Biochemist: A helical leucine, ringed by binder side chains, marks the site where this nanobody meets its target, a tail assembly chaperone.

The target reads: MAYQIKLNIKGETCVFTRNGEPTLRDTTNALKVQQQQLRMLNRKDGPSNDDYDENEKNLAKFAVDFWKNQFTTDDVVDGSSISLKSLDSINDAIGDSLSDGEEDKKDTAKKSPKRTSKKPLATLTTSTKQGSLKATD

The starting nanobody reads: EVQLVESGGGLVQAGGSLRLFCAASGFRVRNHNIAWLRQAPGKRREWVALIALLDIAFYAKSVKDRFTISRDNAKNTVSLQMNSLKPEDTAIYFCAKEDILRLGEYDSWGQGTQVTVSS

Predicted complex (target, then binder):
Amino acid sequence: MAYQIKLNIKGETCVFTRNGEPTLRDTTNALKVQQQQLRMLNRKDGPSNDDYDENEKNLAKFAVDFWKNQFTTDDVVDGSSISLKSLDSINDAIGDSLSDGEEDKKDTAKKSPKRTSKKPLATLTTSTKQGSLKATD
Amino acid sequence: EVQLVESGGGLVQAGGSLRLFCAASGFRVRNHNIAWLRQAPGKRREWVALIALLDIAFYAKSVKDRFTISRDNAKNTVSLQMNSLKPEDTAIYFCAKEDILRLGEYDSWGQGTQVTVSS
């Protein structure tokens, strides 16, 4: 299993590869990213500027650890772009680190997928305090 | 390359049910936050529901307990089960991929599917 990320570093498109499946360390790091994001989504007055800064930092730190320190957090922050799909690559790594991969292969509804059947207690199923999130436009 | 295609809309009487589907390509729905939004005529687009990683779901107050968002990773689809429909649920419904950095904003959208609830 190989994961690639593209970053623009000093004006050049660089490609970095991580081989191997996610480890327990990657899962722990991915959980930390997700927990901060869930707090952002569950805040009654929406994400703050500090929340966006923290999300950026956590995503960059996850990527550096996942790709084995081949680049720095500044390289991620400054070199990520939509056209390179840099953040999508990080999110794919996070998503794979959170799931054991077996859910997709055995997702026939029969296997009680622990994560898909685990509905949070009421606090995570309600965004009632946010009423409506803005659509972009 | 990223595409989202909504389906399942139609005309239904108040109190009825519909199930919407969002077929995704160019990315894996299991690794992204996917939302349903809607836009009624003459109104702004409003958020309805979102499914996050590990299938943690969030709902707007107006639809909580009536709508259920879910994801089928094998088919790469997200669906919205809508029960106890009301005329005020009439809108074009859009599936959207949430921006990874700017939570609450969306970087990809489908074309929408019309839901009409008659009284």

Structural biologist: That is target L41, met by binder L50, F58 and L103. Numbering runs sequentially along each chain, not by an antibody scheme. Every gain, loss and tie here, like every structure, is computed rather than measured. Each round starts from the best design so far, the parent.

Biochemist: Which is predicted to bind more tightly, N31E/L54Y or the parent?

Structural biologist: The parent, by far. Its N31 hydrogen-bonds to target N91 and D92, and its L54 rests on target L98. The variant has no reliable pose. Glutamate may repel D92, or tyrosine may fit poorly.

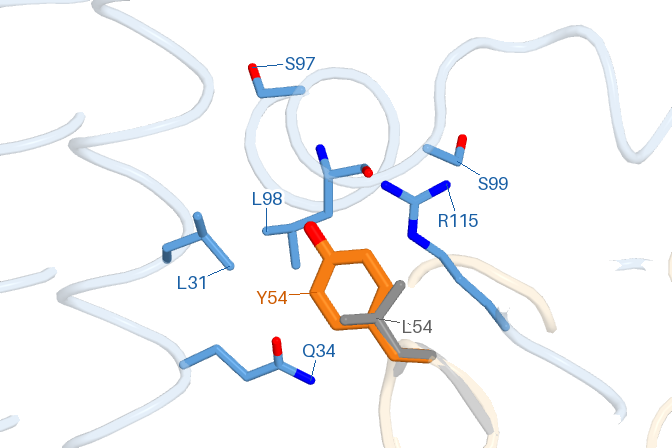
L54Y overlaid on the parent's pose near target L31, Q34 and L98, with the old side chain gray, the new orange and the target blue. Throughout, dashed lines are the polar contacts of just the one model drawn; only those that persist from model to model count as bonds in the text.

Biochemist: Is A57P expected to retain less affinity than the parent?

Structural biologist: No, about the same, so the parent stays. Neither residue at this CDR2 position steadily touches the target, and a shifted pose trades some contacts for others.

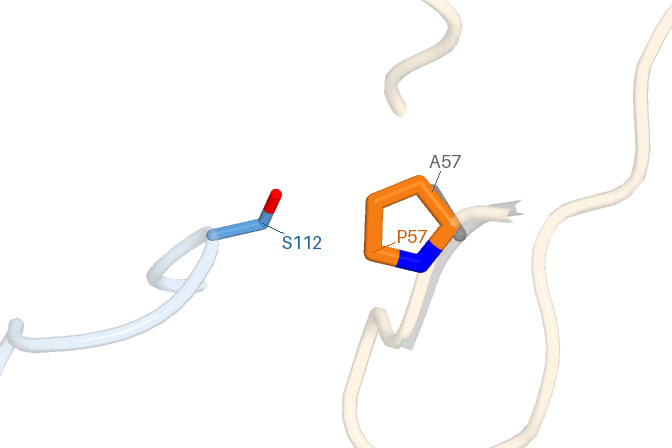
A57P with target S112.

Biochemist: What happens to predicted affinity with R30Q/Y59A/Y106W?

Structural biologist: It falls sharply. In the parent, R30 forms salt bridges with target D96 and D104, Y59 has no lasting contact, and Y106 grazes the target's tail. The variant cannot be placed with confidence, and the cause is unclear.

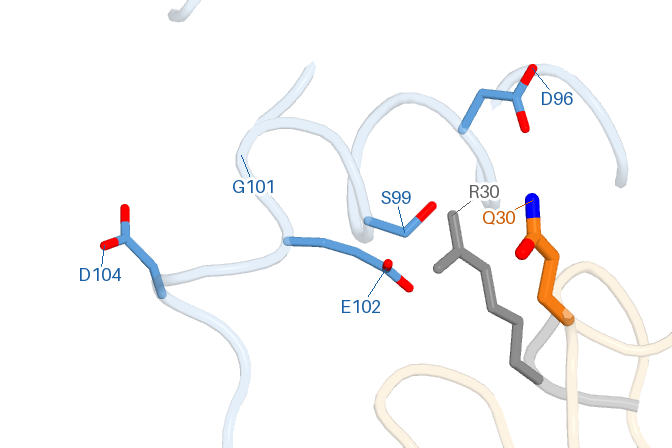
R30Q with target D96, E102 and D104.

Biochemist: What would you expect D55W/A57M/G104W to do to binding?

Structural biologist: Probably nothing, so it is not kept. Unlike the glycine, W104 in CDR3 reaches target L41, P47 and T126, and hydrogen-bonds to the L41 backbone. Binder positions 55 and 57 remain largely unengaged. Binder R30 loses its bridge to target D104, which may offset the added packing.

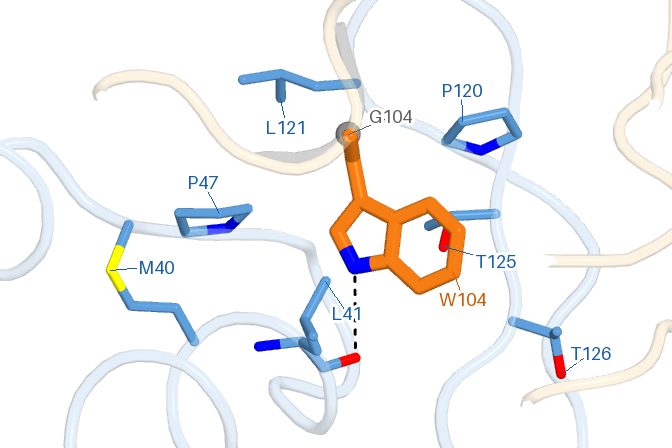
G104W near target L41, P47 and T126, with the old binder overlaid on the new pose.

Biochemist: Does L53I/K97N/L101N leave modelled affinity intact?

Structural biologist: No, it drops steeply, and no dependable pose emerges. The parent's L53 and L101 lean on target L98 and E56, with backbone hydrogen bonds to Q34 and N55, respectively; its K97 only skims target D88. Reshaping one leucine or making the other polar could disturb those bonds.

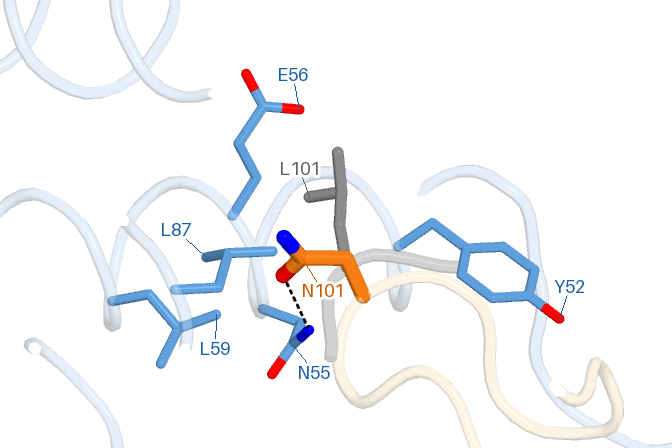
L101N with target N55, E56 and L87.

Biochemist: I100V/Y106S: good or bad for predicted binding?

Structural biologist: Very bad. Binder I100, in CDR3, nestles against target L59, L87, D88 and N91, while binder Y106 is peripheral. Shorter valine may underfill that space, but with no trustworthy pose and a second change, that is only an inference.

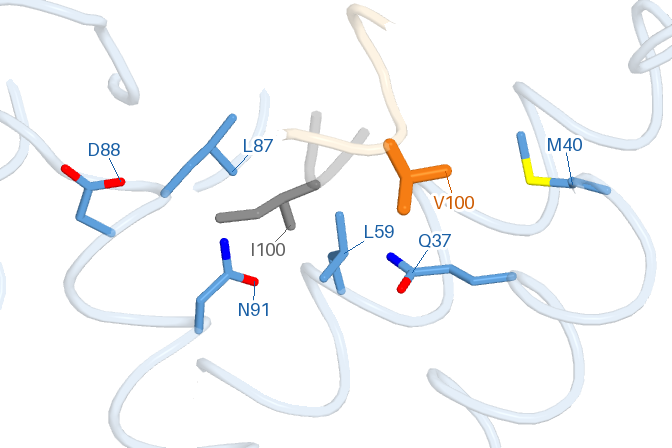
I100V with target L59, L87 and N91.

Biochemist: Compare L54Y/R102S with the parent. Which is modelled as the tighter binder?

Structural biologist: The parent, by a wide margin; the variant finds no convincing placement. Binder R102 only brushes target Y52. Since L54Y accompanies another collapse, I suspect its rigid ring suits target L98 poorly, though it is not isolated here either.

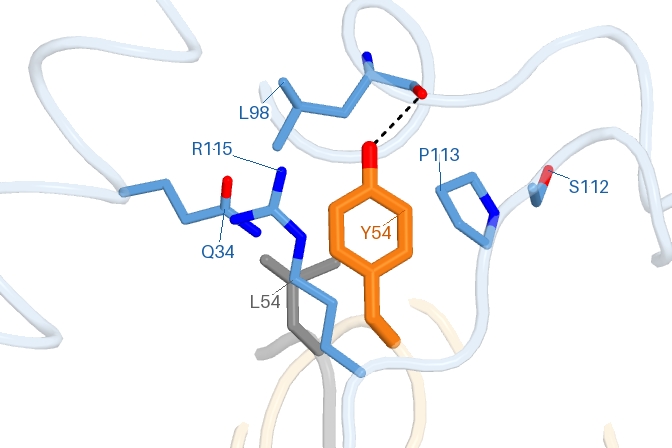
L54Y with target Q34, L98 and R115.

Biochemist: Does F58W/Y106I hold less predicted affinity than the parent?

Structural biologist: Yes, much less, and its pose is uncertain. F58 in CDR2 lies across target L38, L41 and N42, where tryptophan may be too bulky. Yet binder Y106, despite its faint contacts, is again replaced in a failing variant, so I cannot dismiss it.

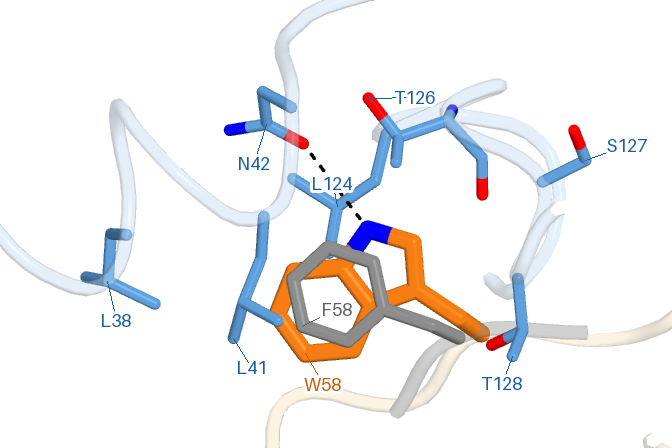
F58W with target L38, L41 and N42.

Biochemist: How does computed affinity respond to H32R/N33Y/I100L?

Structural biologist: It rises, and this becomes the parent. In CDR1, H32 and N33 hardly reach the target. R32 now forms salt bridges with target D88 and D92, while Y33 covers target Q34, Q37, L38 and L41 and hydrogen-bonds to Q37. A long cation suits the acidic pair, and tyrosine suits a mixed polar and greasy surface. Binder L100 keeps the backbone bond to target N55 but packs less than isoleucine. CDR1 is a plausible source of the gain, though the changes arrive together.

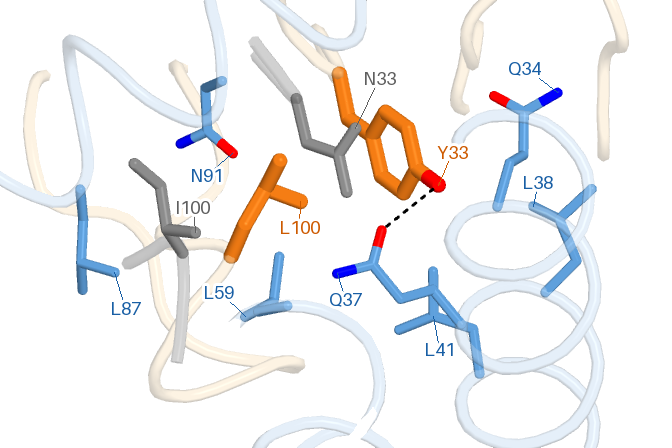
I100L and N33Y with target Q34, Q37, L41 and N91.

Biochemist: What do you expect R32H/L53V to do to binding strength?

Structural biologist: Probably weaken it greatly; no credible pose remains. Shorter, mostly neutral histidine would likely forfeit the bridges to target D88 and D92, and valine may not reach target Q34 and L98 as leucine does.

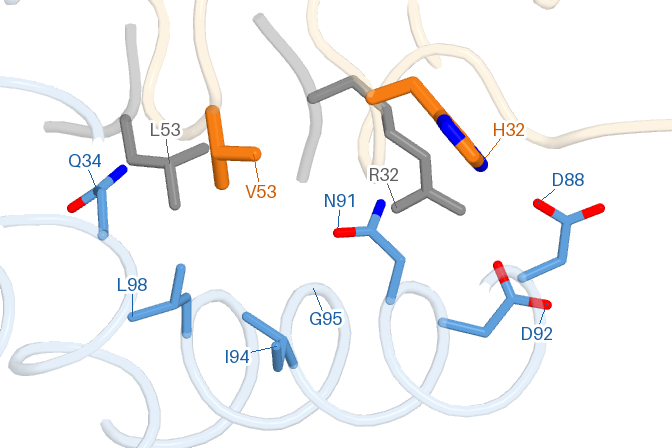
L53V and R32H with target Q34, D88, D92 and L98.

Biochemist: Is predicted affinity unchanged by R30S/L103P?

Structural biologist: No, it increases, and both changes carry forward. Serine gives up the bridge to target D96, so that bridge appears dispensable. Proline keeps leucine's contacts with target Q37, M40 and L41, and in the shifted pose binder Y33 gains a hydrogen bond to target Q34. Proline may stiffen CDR3, but neither change can take sole credit.

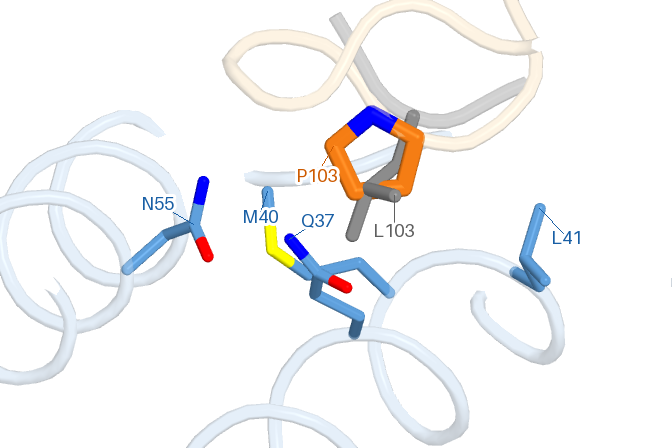
L103P with target Q37, M40 and L41.

Biochemist: Is F58G/L100M/Y106F a good idea for modelled binding, or a bad one?

Structural biologist: Neither; it holds steady, and the parent stays. Glycine abandons the packing against target L38. Methionine keeps the contacts L100 now has with target L59, L87 and N91, and adds I90. Binder position 106 remains marginal. The effects may cancel, or each may be small.

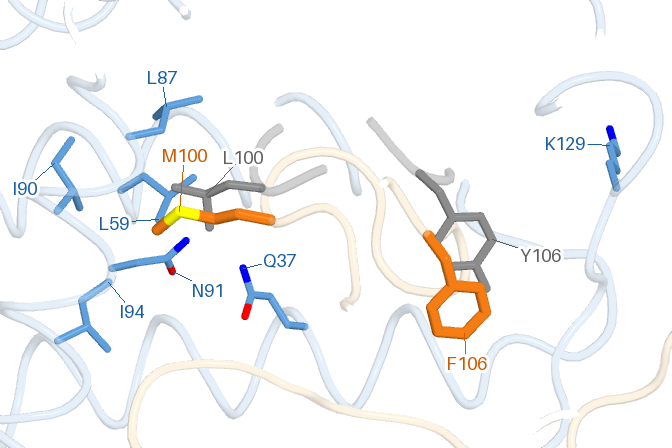
L100M and Y106F with target L59, L87, I90 and N91.

Biochemist: Between R28L/L100Y and the parent, which has the stronger predicted binding?

Structural biologist: The parent, by a long way. Losing R28 from CDR1 removes salt bridges to target D92 and D96. Binder Y100 keeps the backbone bonds to target Q37 and N55 but leaves L59 and L87. Lost charge pairing, a poorly fitting ring or both could be responsible.

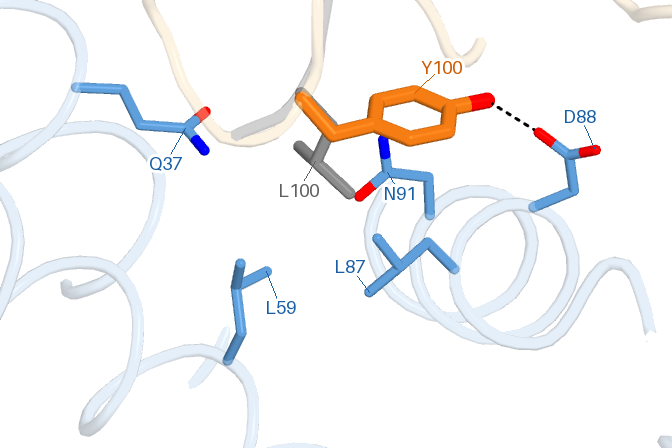
L100Y with target Q37, L59, L87 and N91.

Biochemist: Does L54M retain less computed affinity than the parent?

Structural biologist: No, it holds more, and becomes the parent. This lone change in CDR2 earns the credit. Both side chains lie against target L98, so the contacts do not explain the gain; flexible methionine may settle in better as the pose adjusts.

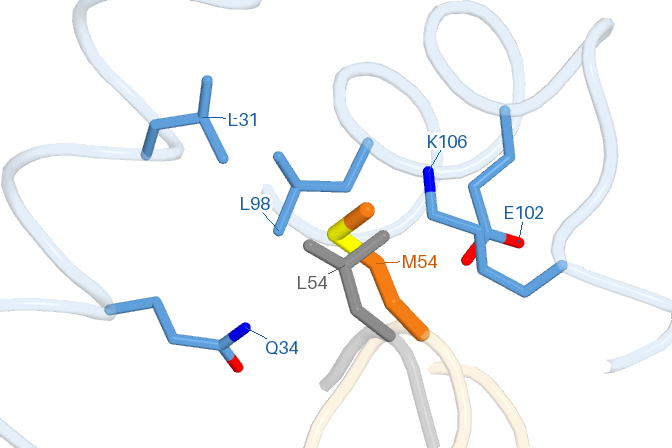
L54M with target L31, Q34 and L98.

Biochemist: What happens to expected affinity when F58L/D99S goes in?

Structural biologist: It rises, and both are kept. Leucine only brushes target L38 and L41, while the pose moves and binder I56 takes up the packing on L38 that phenylalanine leaves. Neither D99 nor S99 in CDR3 has a stable target contact, so any contribution there is probably indirect.

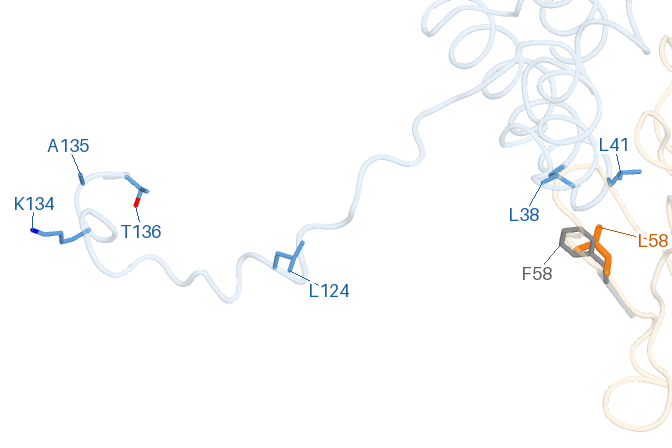
F58L with target L38, L41 and L124.

Biochemist: Which design comes out best overall?

Structural biologist: This one, carrying R30S/H32R/N33Y/L54M/F58L/D99S/I100L/L103P. It is predicted to bind far better than the start, with a confidently modelled interface.

Its sequence is: EVQLVESGGGLVQAGGSLRLFCAASGFRVSNRYIAWLRQAPGKRREWVALIALMDIALYAKSVKDRFTISRDNAKNTVSLQMNSLKPEDTAIYFCAKESLLRPGEYDSWGQGTQVTVSS

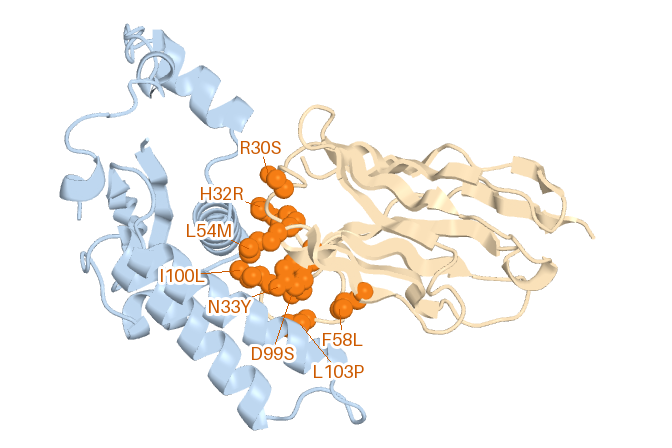
The final complex, with the target pale blue, the binder pale orange and side chains that differ from the start as orange spheres.

Biochemist: So what does this target want from a binder?

Structural biologist: The predictions favor arginines at binder positions 28 and 32, facing target D88, D92 and D96. Around target Q37 and L41, they favor tyrosine at binder position 33 and compact proline at 103. Target L98 suits nonaromatic hydrophobic partners, binder L53 and M54. Leucine or methionine at binder position 100 fits against target L59 and L87, while the backbone there and at binder L101 hydrogen-bonds to target N55. Binder position 30 needs no charge, and 58 needs no ring.

They disfavor binders with tyrosine at 54 or 100, tryptophan at 58, valine at 100, beta-branching at 53, an acid at 31 or asparagine at 101, and those that give up R28 or R32. Each of those warnings comes from a round with several changes, so each is tentative.